The target is a bacterial HPt (histidine phosphotransfer) domain-containing protein. Its binding site is mostly helical, with a hydrophobic patch bordered by acidic side chains and a neighbouring stretch rich in small and polar residues.

Target sequence: MTETILNQSMIKDIQDVMGDEAIEVISELIHSFLRDAPKQIVKMKDGVVENDREVVLLAAHTLKGSSANIGAEFLSSTSFELEMTAESDDIPLILSKINNIENAFNTTKAELQRVASNF

The starting design is a 94-residue minibinder: MSEWKKILEEIKELIKEGKNAREAYDRIFELVYMAKTSKSEEIREELLEVLEEIVELIKEYADKYNYSDPYGPGSFSYSQLKDLLKALLKKLKK

Every structure and binding outcome here comes from computation, and none has been measured. Each candidate makes one or more changes to the binder and is compared with the running best, initially the starting design.

What does K91P, in the binder's fourth helix, do?

Prediction: It is expected to enhance affinity, and it becomes the running best. Lysine lay against target M18, E21 and E24, forming a salt bridge with E24. Proline gives up that bridge and rests against E21, E24 and V25, while binder K36 picks up M18. Proline usually disturbs helices, but so near the chain's end its compact ring may fit at little cost.

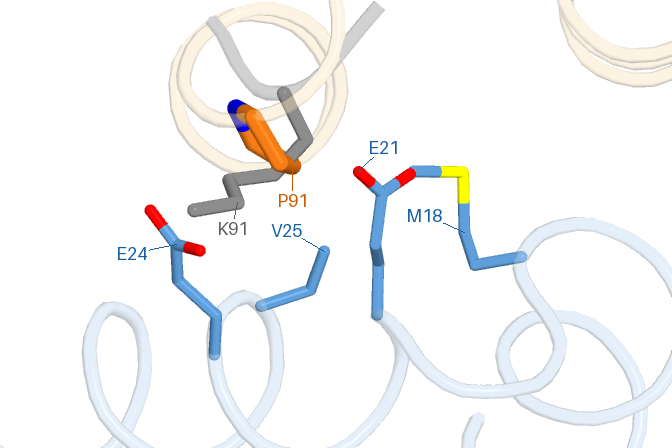
K91P beside target M18, E21, E24 and V25, with the old side chain gray, the new one orange and target residues blue. Here and below, any dashes link polar atoms that lie close in one sampled model; the text counts only contacts that most of the models share.

How does L84Y, earlier in the same helix, fare?

Prediction: It is expected to reduce affinity sharply. Leucine touched target M10 and I14, whereas tyrosine meets L29. The binder shifts, and its Y25 loses a hydrogen bond to target D13. The larger, more polar ring probably fits this hydrophobic spot poorly.

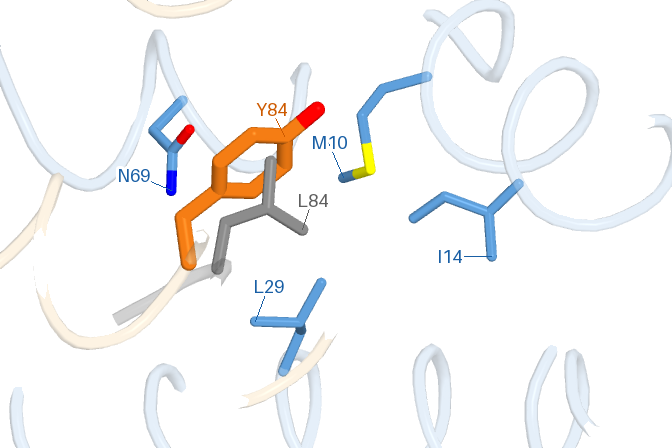
L84Y with target M10, I14, L29 and N69.

Does K94Q, at the binder's tip, make a difference?

Prediction: The change is predicted to be harmless but no gain, so K94 stays. Its salt bridge with target E24 gives way to a glancing contact from neutral glutamine. A bridge from a mobile terminal lysine may be worth little.

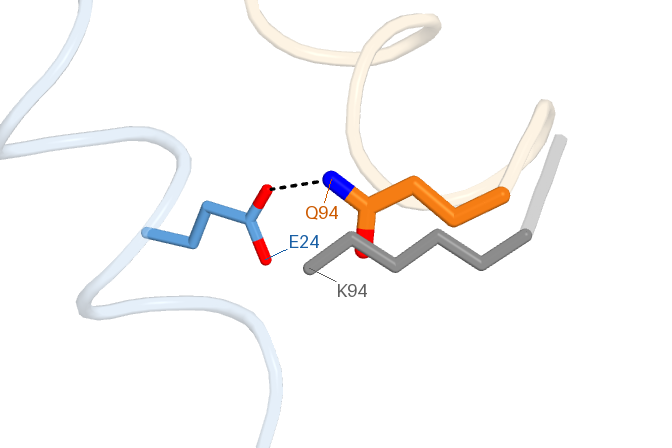
K94Q near target E24.

What happens with L88F in the fourth helix?

Prediction: This is predicted to be very harmful. Leucine nestled against target M18 and V25. With phenylalanine the complex cannot be modelled reliably, so crowding by the rigid ring is only a plausible guess.

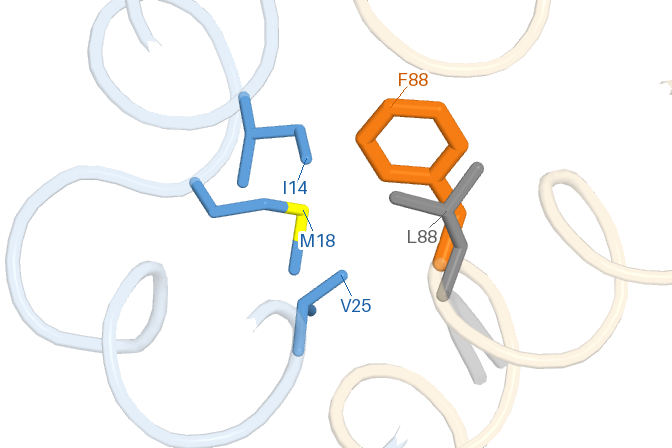
L88F with target I14, M18 and V25.

How do Y25K, Y67M and G74H work together?

Prediction: The trio is predicted to be helpful, and all three join the running best. In the second helix, K25 replaces tyrosine's hydrogen bond to target D13 with a salt bridge and also touches M10. Position 67, in the third helix, has no stable contact before or after. In the loop, where glycine made no lasting contact, H74 reaches target E3 and E73 and hydrogen-bonds to S77. Neighbouring binder P73 gains a backbone hydrogen bond to target S76. Charge pairing and a better anchored loop could both contribute, but their shares cannot be separated.

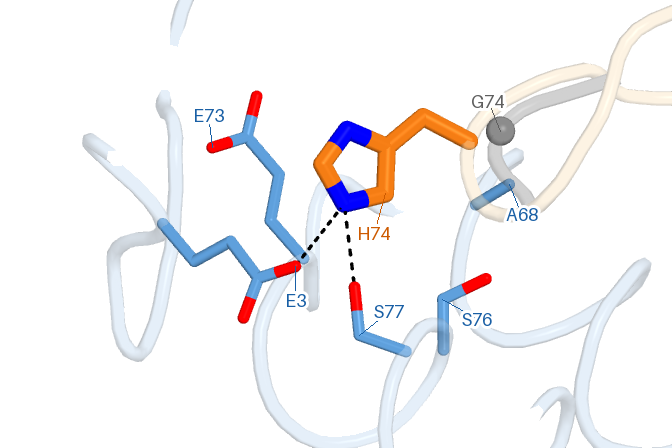
G74H with target E3, A68, E73, S76 and S77.

What about F29L in the second helix?

Prediction: Affinity is expected to fall. Phenylalanine spanned target M10, D13, I14 and V17, while leucine only grazes D13 and V17. Both are hydrophobic, so the breadth of the ring seems to matter.

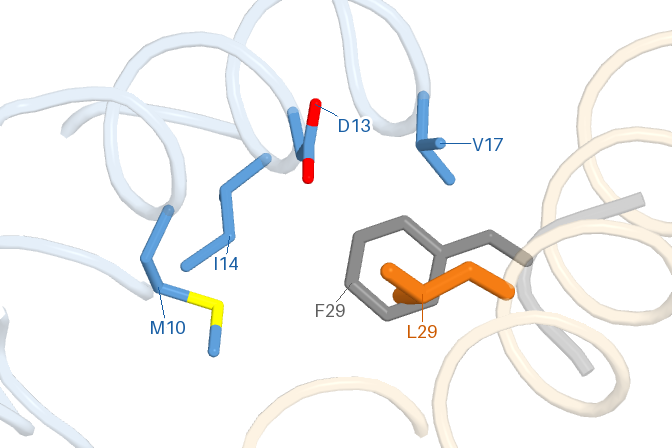
F29L with target M10, D13, I14 and V17.

Where do K25I, N66Q and L88V lead?

Prediction: Together they are expected to reduce affinity greatly. I25 loses lysine's contact with target M10 and its bridge to D13, although binder R22 now pairs with D13. Position 66 stays free of stable contacts. V88 keeps target M18 but misses I14 and V25, probably because it is shorter. Either loss could account for the result.

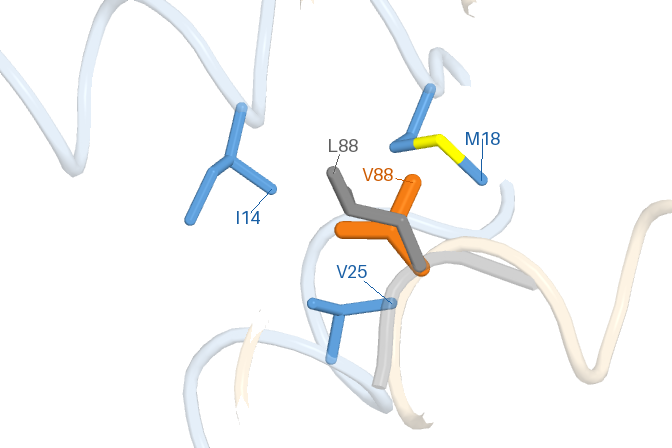
L88V with target I14, M18 and V25.

How does the fourth helix respond to Q80L?

Prediction: The change is predicted to be harmful. Leucine keeps glutamine's contacts with target G65 and N69 and adds S66, but binder H74 loses its hydrogen bond to target S77. A purely hydrophobic side chain may be a poor match for this polar surface, even when it touches more of it.

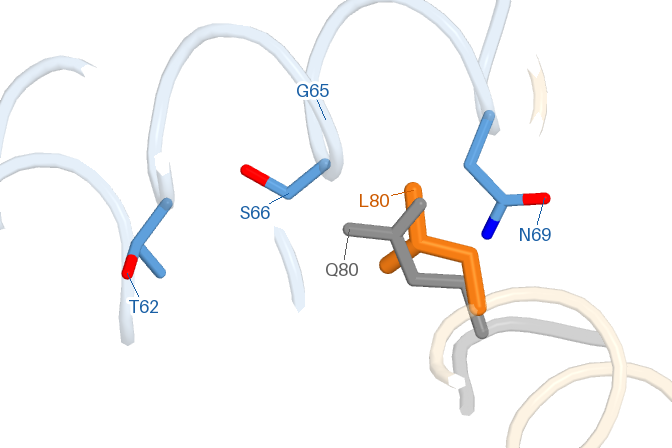
Q80L with target T62, G65, S66 and N69.

What follows from F76T in the binder's loop?

Prediction: It is expected to reduce affinity. Phenylalanine lay against target M10 and N69, but threonine merely brushes H61 and G65. The binder moves, bringing its Y71 onto target L57 and L58 and breaking the bond from its P73 to target S76. The large ring may help hold the loop in place.

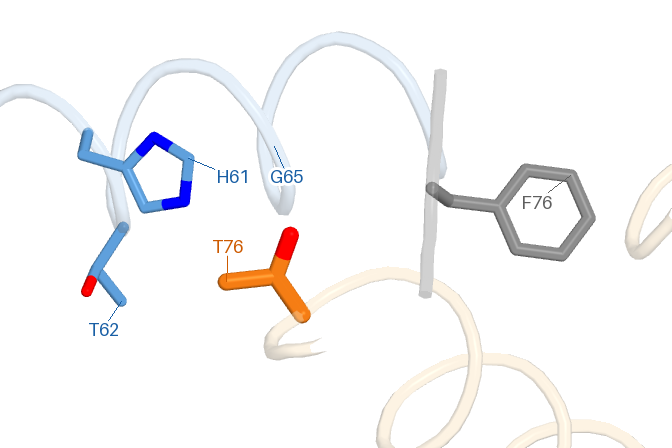
F76T with target H61, T62 and G65, the old binder overlaid on the new pose.

Does K94R alter the picture?

Prediction: It is expected to enhance affinity and is carried forward. In the current running best, lysine has no stable contact, whereas arginine forms a salt bridge with target E24. Its broad guanidinium group may hold the carboxylate more steadily. The gain comes even though binder H74 and Q80 loosen their packing against target E3 and N69, respectively.

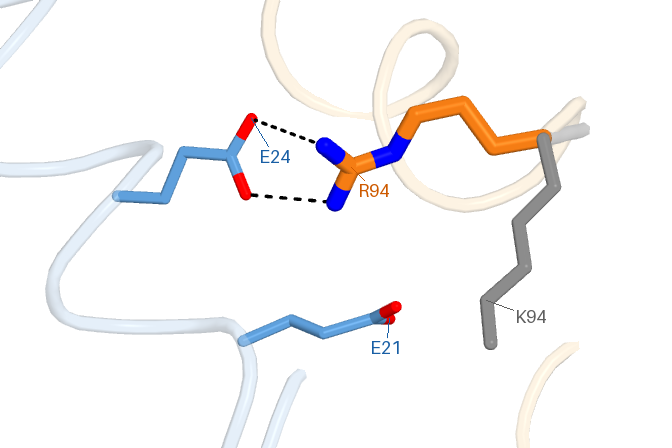
K94R with target E21 and E24.

What is the effect of F29L, S77T and L88M?

Prediction: The combination is predicted to be harmful. L29 keeps target D13 and V17 but loses M10 and I14, and flexible M88 keeps M18 but loses I14 and V25. Binder loop position 77 has no stable contact either way. Thinner hydrophobic packing is the likely cause, consistent with F29L alone.

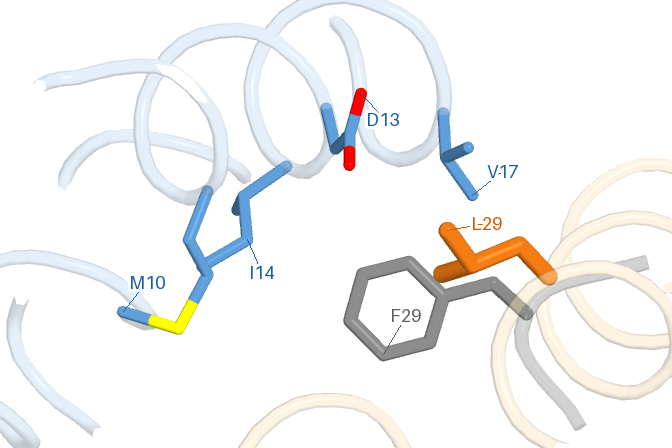
F29L with target M10, D13, I14 and V17.

And if the changes are F29V, Y33R and L88V?

Prediction: A large drop in affinity is expected. V29 only skims target V17, and V88 retains just M18. In the second helix, Y33 packed against V17, but arginine hardly reaches it or the acidic D16. All three changes uncover parts of the hydrophobic patch, so the blame may be shared.

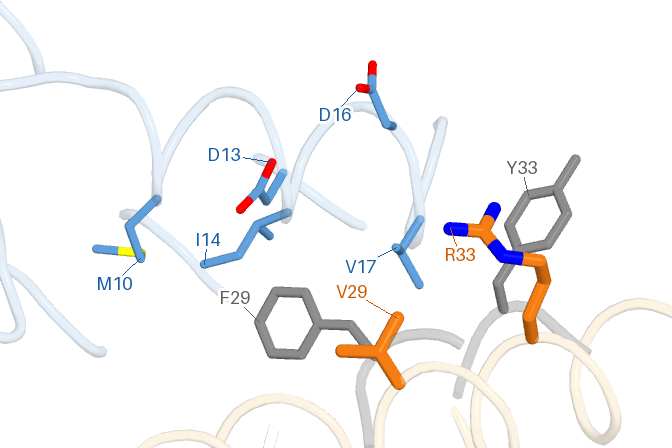
F29V and Y33R with target M10, D13, I14, D16 and V17.

How does Q80D compare with the running best?

Prediction: It is expected to reduce affinity. Glutamine here touches target G65 and hydrogen-bonds to the backbone of T62, while aspartate contacts N69 instead. As with leucine, binder H74 loses its bond to target S77. Both replacements are shorter and lack an amide, suggesting that reach and hydrogen bonding matter here.

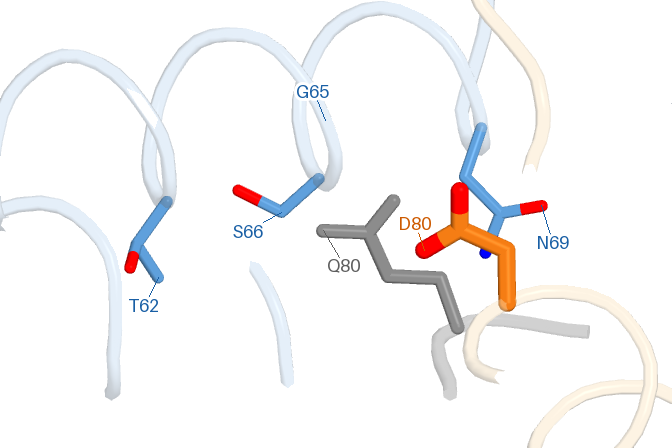
Q80D with target T62, G65, S66 and N69.

What comes of R22N, S75A and P91V?

Prediction: This set is predicted to be harmful. In the second helix, N22 drops arginine's faint contact with target A68. In the loop, A75 lacks the hydroxyl of serine and loses the hydrogen bond to target K64. V91 keeps target E21 and V25 and adds M18, but binder K36 loses its bond to the M18 backbone. Lost hydrogen bonds may outweigh the added packing, though no single change can be blamed.

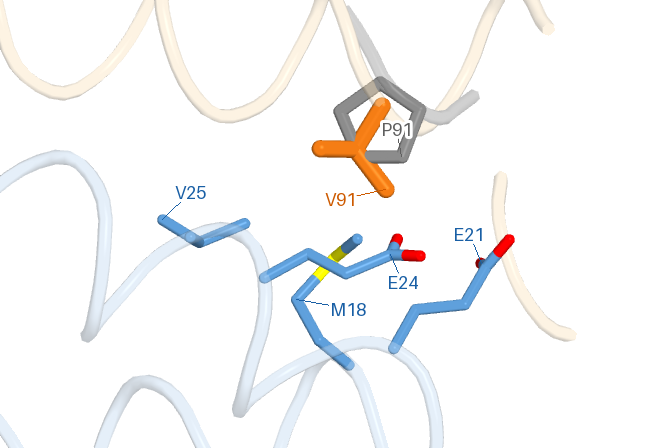
P91V with target M18, E21, E24 and V25.

How do N66P, Y71K and S77T fare?

Prediction: Lower affinity is expected. Position 66 grazes target H61 before and after. In the loop, K71 now brushes target K64, and T77 brushes H61 and G65, where the old residues had no stable contacts. These light touches explain little. Binder H74 loses its hydrogen bonds to target E3 and S77, so the loop may be disturbed indirectly.

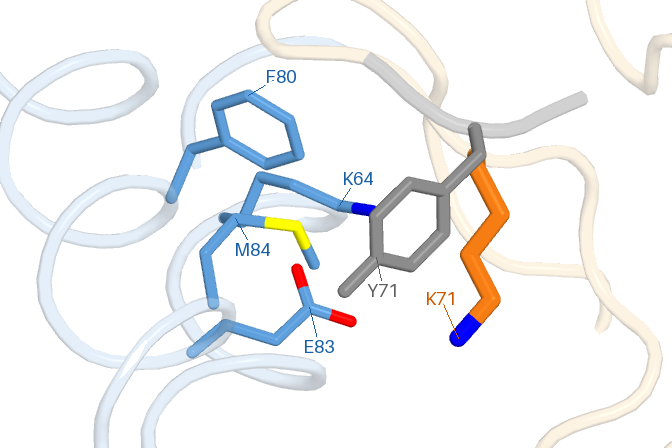
Y71K with target K64, F80, E83 and M84.

What do F29L, F76V and Q80D do in combination?

Prediction: They are expected to reduce affinity. L29 holds only target V17, V76 trades G65 for A68 while keeping N69, and D80 touches G65 and N69 without the bond to T62. Binder K25 also loses target M10 and D13. The result agrees with the single changes tried at these three positions.

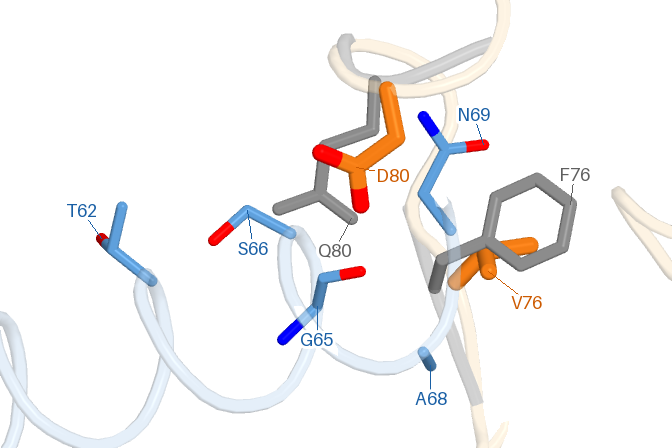
Q80D and F76V with target T62, G65, S66, A68 and N69.

What about F29Y, Q80I and R94K?

Prediction: The trio is predicted to be very harmful. Y29 keeps target D13 and V17 but loses M10 and I14, perhaps because its hydroxyl is awkward to bury. I80 touches G65 and N69 but loses the bond to T62. K94 gives up the bridge to target E24, undoing an earlier gain, and binder K25 loses its bridge to D13. Several losses probably add up.

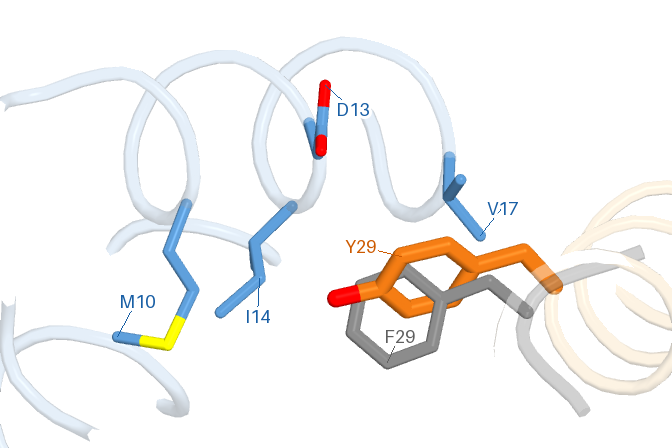
F29Y with target M10, D13, I14 and V17.

The best design overall carries Y25K, Y67M, G74H, K91P and K94R. Its modelled interface is confident, and it is predicted to bind far better than the start.

Final sequence: MSEWKKILEEIKELIKEGKNAREAKDRIFELVYMAKTSKSEEIREELLEVLEEIVELIKEYADKYNMSDPYGPHSFSYSQLKDLLKALLKPLKR

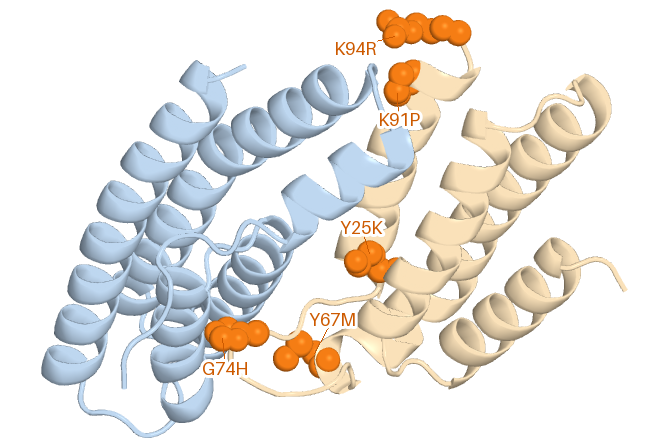
The whole final complex, with the target pale blue, the binder pale orange and side chains that differ from the start as orange spheres.

The predictions favor close hydrophobic cover of target M10, I14, V17, M18 and V25. Binder F29, L84 and L88 provide its core, supported by V32, Y33, L92 and a compact P91. Position 29 prefers phenylalanine, and positions 84 and 88 do best with leucine among the residues tried.

Around that core, they favor positive side chains facing the target's acids: K25 at D13, K36 at D20 and E21, and arginine rather than lysine at position 94 for E24. On the polar side, the favored design has Q80 bonding to the target T62 backbone, a large F76 over G65 and N69, and a loop anchored by P73, H74 and S75 to target S76, E3, S77 and K64. Binder M67 rests against target L58 and H61, though its own contribution is untested.

The predictions argue against smaller residues at 29 and 76, aromatic rings at 84 and 88, and leucine or aspartate at 80. They also counsel caution with changes that loosen H74, since its hydrogen bonds disappear in several candidates expected to bind more weakly.